# Interface mutations in a minibinder against a Desulfovibrio DNA-binding protein

The starting design was an 87-residue minibinder that lay with its first and third helices against a DNA-binding protein from Desulfovibrio. No binder was made or tested, and all structures and binding effects were predicted.

Target: MQKTLQRWADTQQAAEYLGVSASLLEKDRVFGLHKIPFSRIGRRIVYDLHDLDTYLEVHKQVWEEGA

Starting design: MSNFEMLKANMSAGIDLIMNVHQGRPPKSPESSIIIAESLISASESLIEKVKAEGDKSEEVLMGIDFAKDVIDDLKVALRRAEKAAQ

Modelled complex:
Amino acid sequence: MQKTLQRWADTQQAAEYLGVSASLLEKDRVFGLHKIPFSRIGRRIVYDLHDLDTYLEVHKQVWEEGA
Amino acid sequence: MSNFEMLKANMSAGIDLIMNVHQGRPPKSPESSIIIAESLISASESLIEKVKAEGDKSEEVLMGIDFAKDVIDDLKVALRRAEKAAQ
């Protein structure tokens, strides 16, 4: 399993990790449609990549056979 | 469902598609990802116009339209990636 040594990500890094634009990720923090997990430390927004992995697993889409 | 609620549902489905394609878990094939992305883009663009026509100036609706434009842009990127994978 290849994984970065980084556990914490800023918004740009988290967006790249998820495959979305940074703009989308920033707006989700406010609009809250997908509620992608983040933490606020002072004025900083940080993403825990372990939380993002859990989030991605919960939102996993699998084609139904024969659907 | 209202047009705005339908737009939110399409945005949620779009984000799911974008992320799953990125993680290597697309629908059955790159061709299916193309069809789904095209459908979501078209439906969402249509819904944005319908929601605008309703004239709701609330912060939630205006933010939702702005957010939807970002989702559509990211879907277009995913579509181009899927199209390249099919070539």
């Amino acid at each position: 399993m290849q994984k970065t040594l980084q556990r914490w990500a800023d918004t740009q890094q988290a967006a790249e990790y998820l495959g979305v634009s940074a703009s989308l990720l920033e707006k989700d923090r406010v609009f809250g449609l997908h509620k992608i997990p983040f933490s606020r430390i002072g004025r900083r927004i940080v993403y825990d990549l372990h939380d993002l992995d859990t989030y991605l697993e919960v939102h996993k889409q699998v084609w139904e056979e024969g659907a | 469902m209202s047009n705005f609620e339908m737009l939110k549902a399409n945005m949620s489905a779009g984000i799911d598609l974008i992320m799953n394609v990125h993680q290597g878990r697309p629908p059955k094939s790159p061709e299916s990802s193309i069809i789904i992305a095209e459908s979501l883009i078209s439906a969402s663009e249509s819904l944005i116009e319908k929601v605008k026509a309703e004239g709701d100036k609330s912060e939630e609706v205006l933010m939702g339209i702005d957010f939807a434009k970002d989702v559509i842009d990211d879907l277009k990127v995913a579509l181009r990636r899927a199209e390249k994978a099919a070539q």

Binder helix 1 ran from the target's Phe31 and Leu33, past His34, to Tyr55, Leu56 and His59. The following loop reached target Trp63, while helix 3 covered the target from Ser21 to Leu33. Each round mutated the reference, meaning the best binder so far, and mutations were carried forward only where stated.

## Helices 1 and 3

Round 1 combined M11D and D70L. Met11 had grazed target Leu33, while Asp70 had touched target Leu24, hydrogen-bonded to Ser23 and formed a salt bridge with Lys27. The sequence containing both was predicted to bind far more loosely. It could not be placed reliably on the target. Charge near a hydrophobic patch, the loss of Asp70's polar bonds, or both may have been responsible.

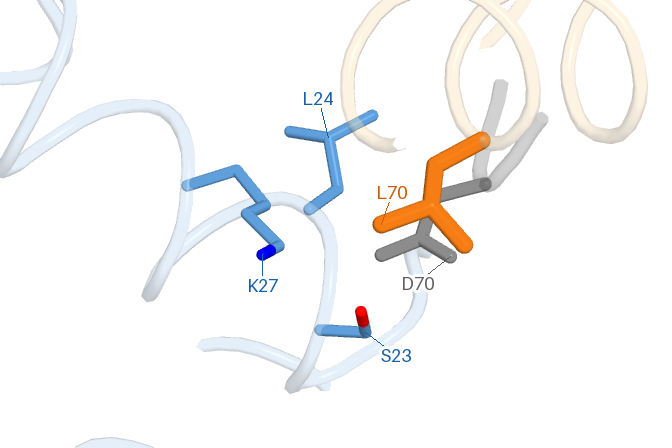
D70L beside target Ser23, Leu24 and Lys27, with the old side chain gray, the new one orange and target residues blue. Only one of the repeated predictions is pictured each time, with dashes for its possible hydrogen bonds; the text counts only contacts that most of the models share.

Round 2 paired I15V with D66S. Ile15 had rested against target Leu24 and His34, and Asp66 had a salt bridge to target Lys27. The modelled interface was plausibly as stable as before. Val15 kept the same partners and Ser66 hydrogen-bonded to Lys27, so the smaller side chains apparently did similar jobs.

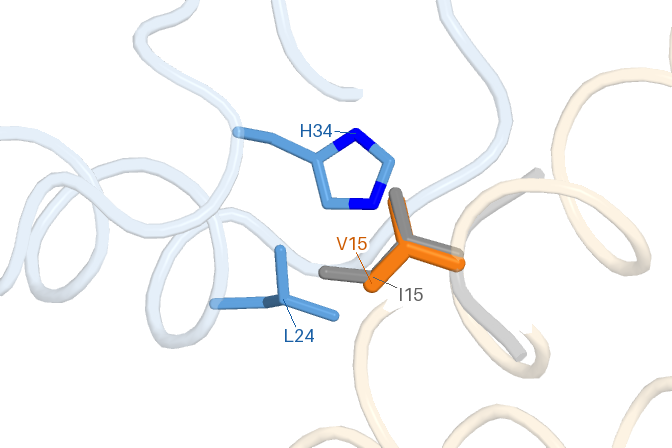
I15V beside target Leu24 and His34.

## The loop and the edges of the interface

Round 3 introduced P27Y, where proline had touched target Trp63 and made a backbone hydrogen bond to it. The mutation was predicted to be neutral for binding. Tyr27 lay against target Lys60 and Gln61 instead, probably an even trade.

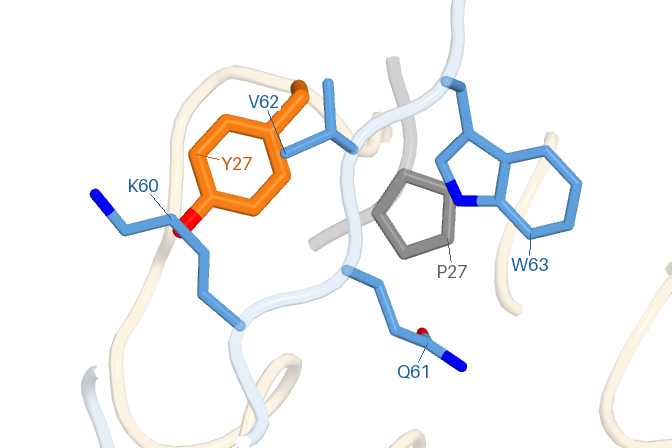
P27Y near target Lys60 to Trp63, with the old binder laid onto the new pose.

Round 4 combined H22D and K28I. His22 had hydrogen-bonded to the target backbone at Glu16 and Tyr17 and touched Leu18 and Gly19; Lys28 had leaned on target Trp63. The variant was expected to bind less avidly than the reference. Ile28 still met Trp63, but Asp22 retained only Gly19. Aspartate cannot donate hydrogen bonds to backbone carbonyls, a possible cause that this pairing did not isolate.

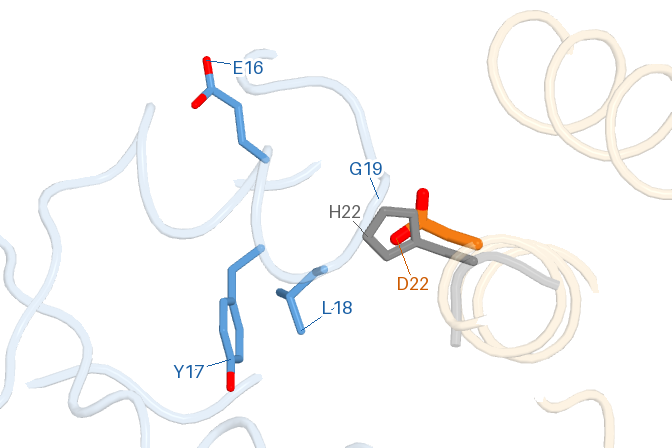
H22D beside target Glu16 to Gly19.

Round 5 made K8W, where lysine had lain across target Phe31 and Leu33. The new sequence was predicted to bind with unchanged tightness. Trp8 covered the same residues while binder Phe4 lost Phe31, perhaps offsetting any benefit from the large ring.

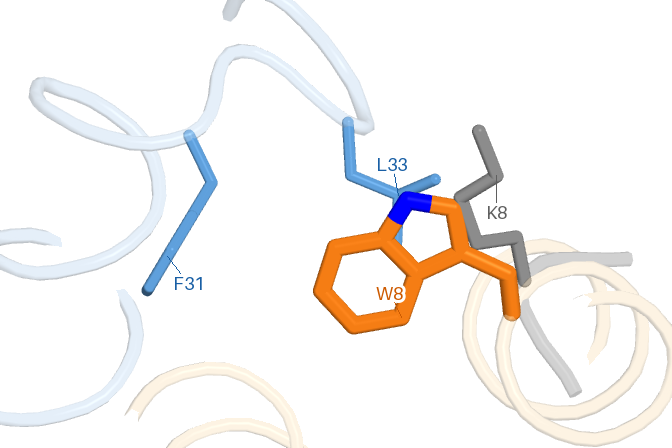
K8W beside target Phe31 and Leu33.

Round 6 paired S12N with D74N. Ser12 had hydrogen-bonded to target His34 and touched Leu33; Asp74 had hydrogen-bonded to target Ser21 and touched Leu24. The computed interface appeared about as stable as before. Asn12 kept the backbone bond to His34 and Asn74 still bonded to Ser21, suggesting that position 74 did not need a charge.

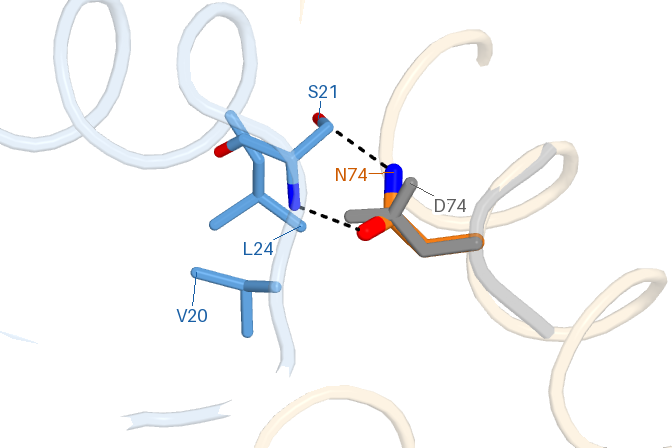
D74N beside target Val20, Ser21 and Leu24.

Round 7 applied K28Q and D66K to residues that had met target Trp63 and Lys27, respectively. Together they were predicted to be neutral for binding. Gln28 had no lasting contact and Lys66 only brushed Lys27, so both original interactions seemed dispensable.

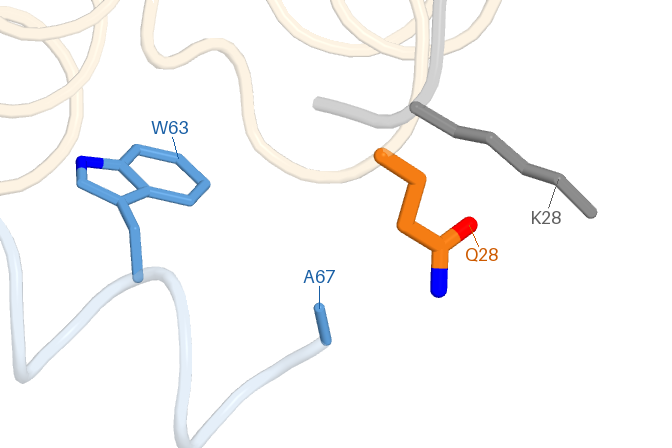
K28Q near target Trp63 and Ala67.

Round 8 combined H22N and R25Y. His22 had bonded to the target backbone at Glu16 and Tyr17, and Arg25 had formed a salt bridge with target Glu57 beside Lys60. The variant was expected to bind about as well as the reference. Tyr25 found no steady partner, but Asn22 bonded to the target backbone at Tyr17 and Leu18. Its amide can donate hydrogen bonds, which may explain why it was tolerated.

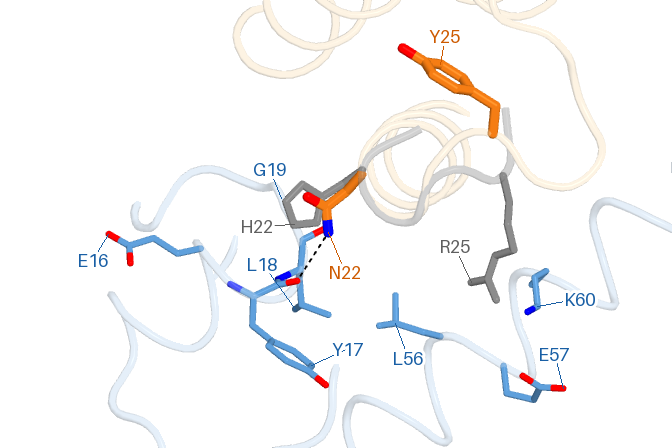
H22N and R25Y with target Glu16 to Gly19, Leu56, Glu57 and Lys60.

## The end of helix 1 and the target's tail

Round 9 paired M19I with P26Y. Met19 had packed against target Tyr55 and Leu56, and Pro26 had skimmed target Trp63. The sequence containing both was predicted to bind more tightly and became the reference. Ile19 kept methionine's partners and added target His59, while Tyr26 made no lasting contact. The branched side chain may have fitted this surface better, though removing a loop proline could also have helped.

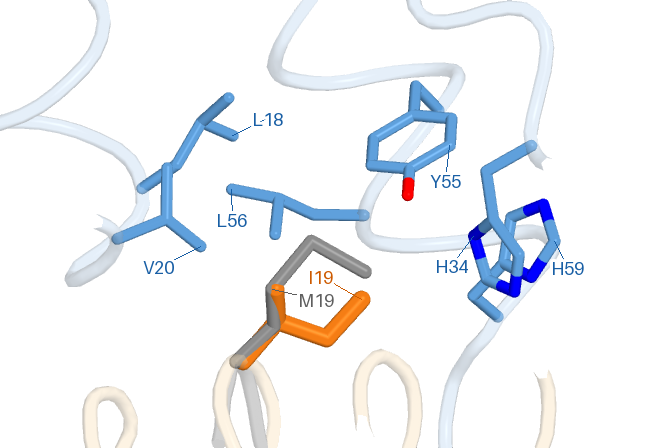
M19I among target Leu18, Val20, His34, Tyr55, Leu56 and His59.

Round 10 made P27Y in the new reference, where Pro27 still touched target Trp63 but no longer hydrogen-bonded to it. The modelled interface was plausibly more stable, and the mutation was kept. Tyr27 lay against target Val62 and Trp63, and binder Leu17 and Asn20 also gathered around Trp63. The contrast with round 3 suggested that the preceding mutations had changed where the ring could settle.

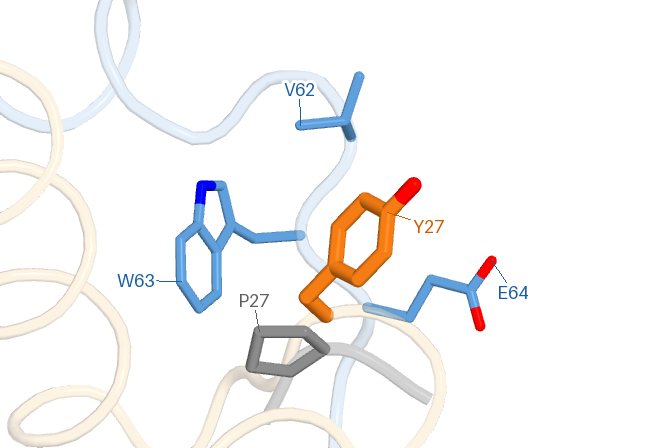
P27Y beside target Val62, Trp63 and Glu64.

Round 11 combined I19W and E60Q. Ile19 had sat against target Tyr55, Leu56 and His59, while binder Glu60 had grazed target Phe31. The pair was predicted to be highly detrimental to binding, and no dependable binding arrangement emerged. Tryptophan may have been too bulky for the site, although its effect was not separated from that of E60Q.

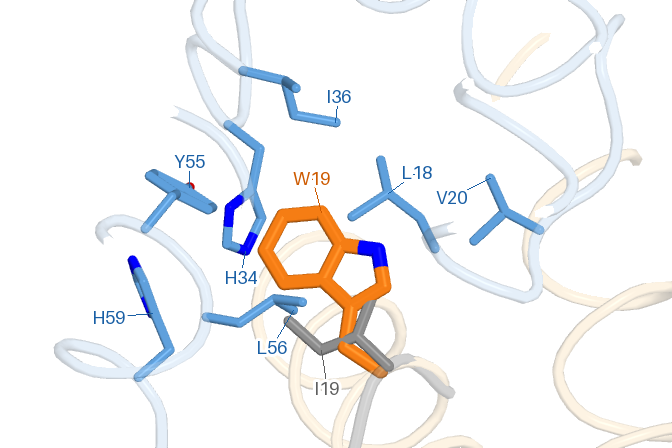
I19W among target Leu18, Val20, His34, Ile36, Tyr55, Leu56 and His59.

Round 12 paired Q23R with S44T. Gln23 had only brushed target Tyr17 and Leu56, and Ser44, in helix 2, had no steady target contact. The variant was expected to bind more avidly and became the reference. Arg23 lay against Tyr17 and bonded to its backbone, binder Glu60 gained contact with target Phe31, and Thr44 stayed off the interface. Either mutation could have contributed.

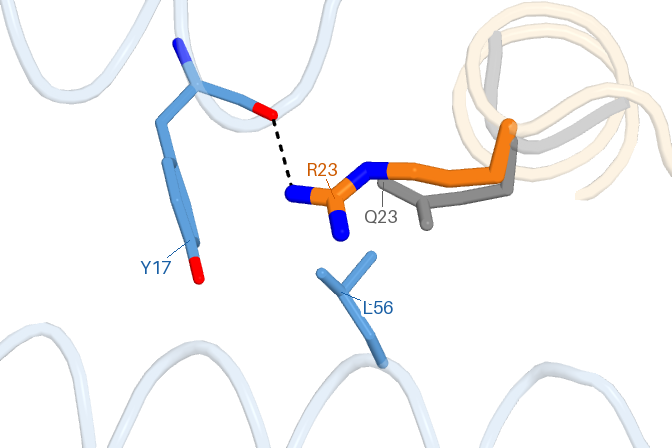
Q23R beside target Tyr17 and Leu56.

## The central hydrophobic surface and its polar rim

Round 13 made D74N alone. Asp74 had hydrogen-bonded to target Ser21 and touched Val20 and Leu24. The sequence was predicted to bind with unchanged tightness. Asn74 preserved the bonds to Ser21, again suggesting that hydrogen bonding mattered more here than charge.

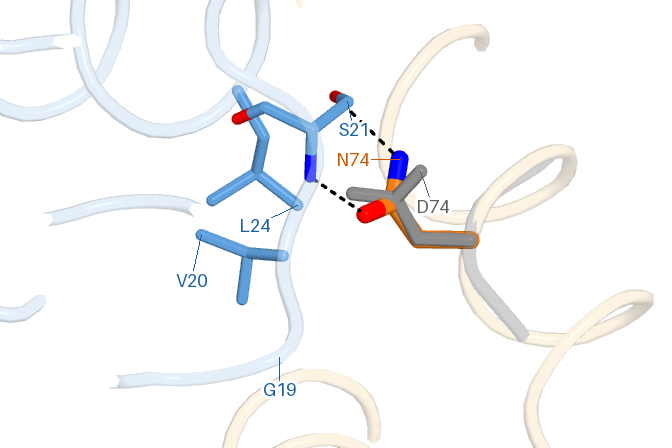
D74N beside target Gly19, Val20, Ser21 and Leu24.

Round 14 combined I19M and K57E. Ile19 had contacted target Tyr55, Leu56 and His59, whereas binder Lys57 sat in a loop with no steady target partner. The computed interface was plausibly less stable. Met19 lost His59, and position 57 remained out of contact. This mirrored round 9 and supported isoleucine, although the charge reversal might have acted at a distance.

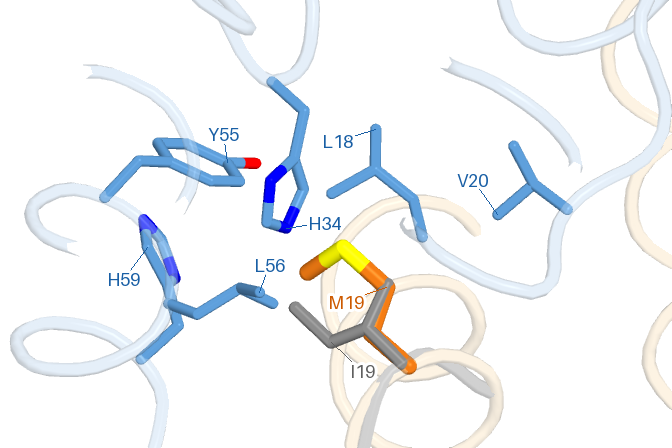
I19M among target Leu18, Val20, His34, Tyr55, Leu56 and His59.

Round 15 introduced R25Y. Arg25 had lain along target Trp63, Glu64 and Glu65 and against the similarly charged Lys60. The mutation was predicted to be neutral for binding. Tyr25 retained Lys60 and Glu65, and relief of charge repulsion may have balanced the lost packing.

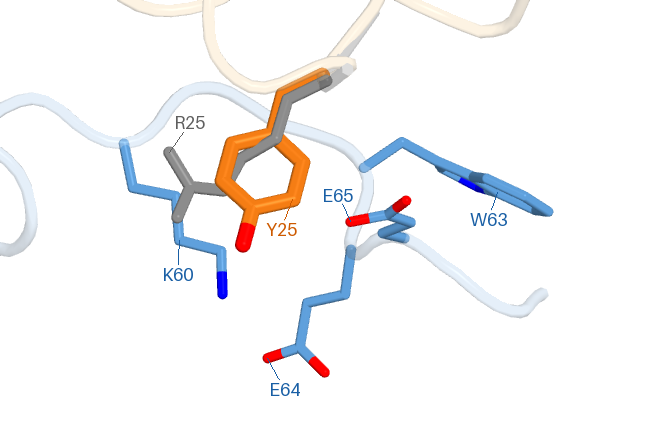
R25Y beside target Lys60, Trp63, Glu64 and Glu65.

Round 16 made I15P within helix 1, where isoleucine had touched target Leu24 and His34. The variant was expected to bind far less avidly than the reference. Pro15 kept only His34, and binder Ser12 lost its hydrogen bonds to that residue. Proline lacks the backbone NH that a helix needs, and since valine had been tolerated, distortion was a likelier cause than reduced size.

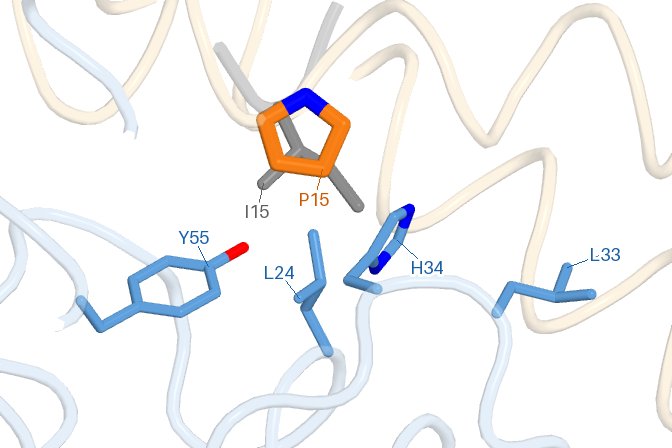
I15P among target Leu24, Leu33, His34 and Tyr55.

Round 17 made R23Q, replacing the arginine that had touched target Tyr17 and bonded to its backbone. The sequence was predicted to bind about as tightly as before, although Gln23 merely skimmed target Tyr17 and Leu56. Arginine thus seemed inessential. S44T may have contributed in round 12, but the contacts did not explain how.

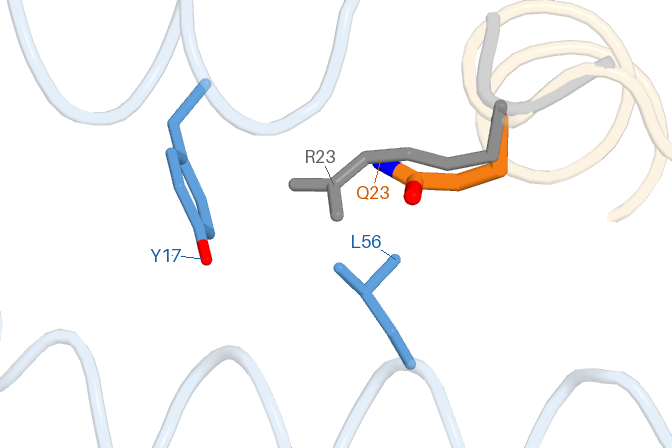
R23Q beside target Tyr17 and Leu56.

Round 18 paired I18H with Y26W. Ile18 had touched target Val20, while Tyr26 had touched target Gly66 and shared a backbone hydrogen bond with Glu64. The modelled interface appeared far less stable. His18 kept Val20 and bonded to the backbone of target Gly19, but Trp26 only grazed the tail, and binder Gly24 lost its backbone bond to Gly66. Disturbed loop pairing, a polar ring on a hydrophobic surface, or both could have been the cause.

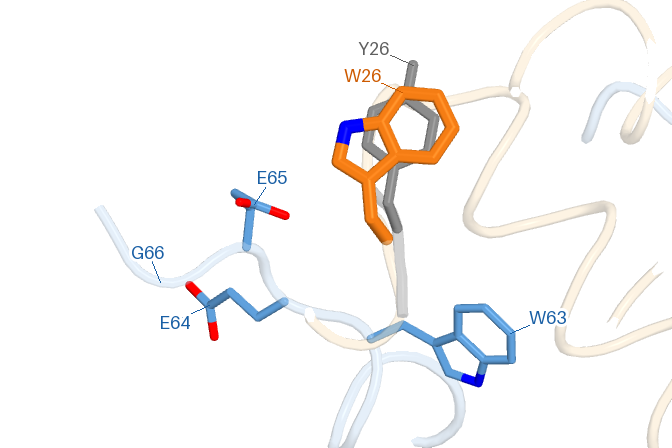
Y26W beside target Trp63 to Gly66.

Round 19 combined M63L and D70Y. Met63 had covered target Val30 and Phe31, and Asp70 had bonded to target Ser23 and Lys27. The pair was predicted to be detrimental to binding. Leu63 reached only Val30, while Tyr70 kept its neighbours but lost the hydrogen bond and salt bridge. Either the shorter reach or the missing polar bonds may have mattered.

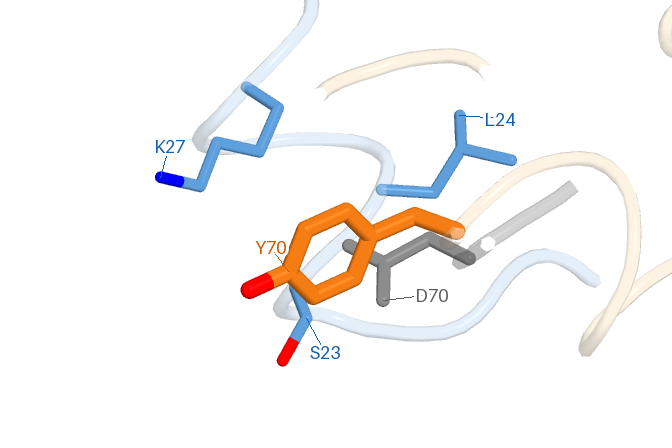
D70Y beside target Ser23, Leu24 and Lys27.

## The whole interface

The best design came from round 12 and carried M19I, Q23R, P26Y, P27Y and S44T. It was predicted to bind far better than the starting design, with a confidently modelled interface.

Final design: MSNFEMLKANMSAGIDLIINVHRGRYYKSPESSIIIAESLISATESLIEKVKAEGDKSEEVLMGIDFAKDVIDDLKVALRRAEKAAQ

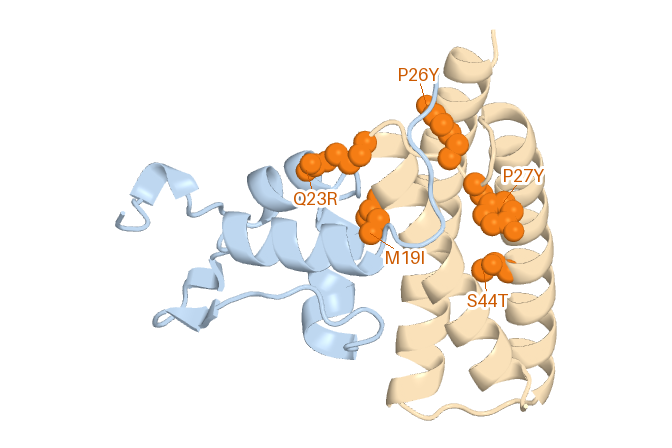
The final complex, with the target pale blue, the binder pale orange and side chains that differ from the start as orange spheres.

The predictions favored an unbroken helix 1 with medium-sized hydrophobic side chains: isoleucine or valine at binder position 15 against target Leu24 and His34, and isoleucine at 19 against target Tyr55, Leu56 and His59. Binder Met63 and the unvaried Phe67 covered the patch around target Phe31. In the loop, Tyr27 helped by target Val62 and Trp63 once Ile19 and Tyr26 were present, and the adjoining backbone paired with the target's tail.

At the rim, the predictions favored a hydrogen-bond donor, histidine or asparagine, at binder position 22, aspartate at 70 for target Ser23 and Lys27, and aspartate or asparagine at 74 for target Ser21. Binder positions 8, 12, 23, 25 and 66 tolerated the alternatives tried. The clearest thing to avoid was proline at 15. Paired mutations also argued, less directly, against aspartate at 11 or 22, histidine at 18, tryptophan at 19 or 26, and hydrophobic replacements for Asp70.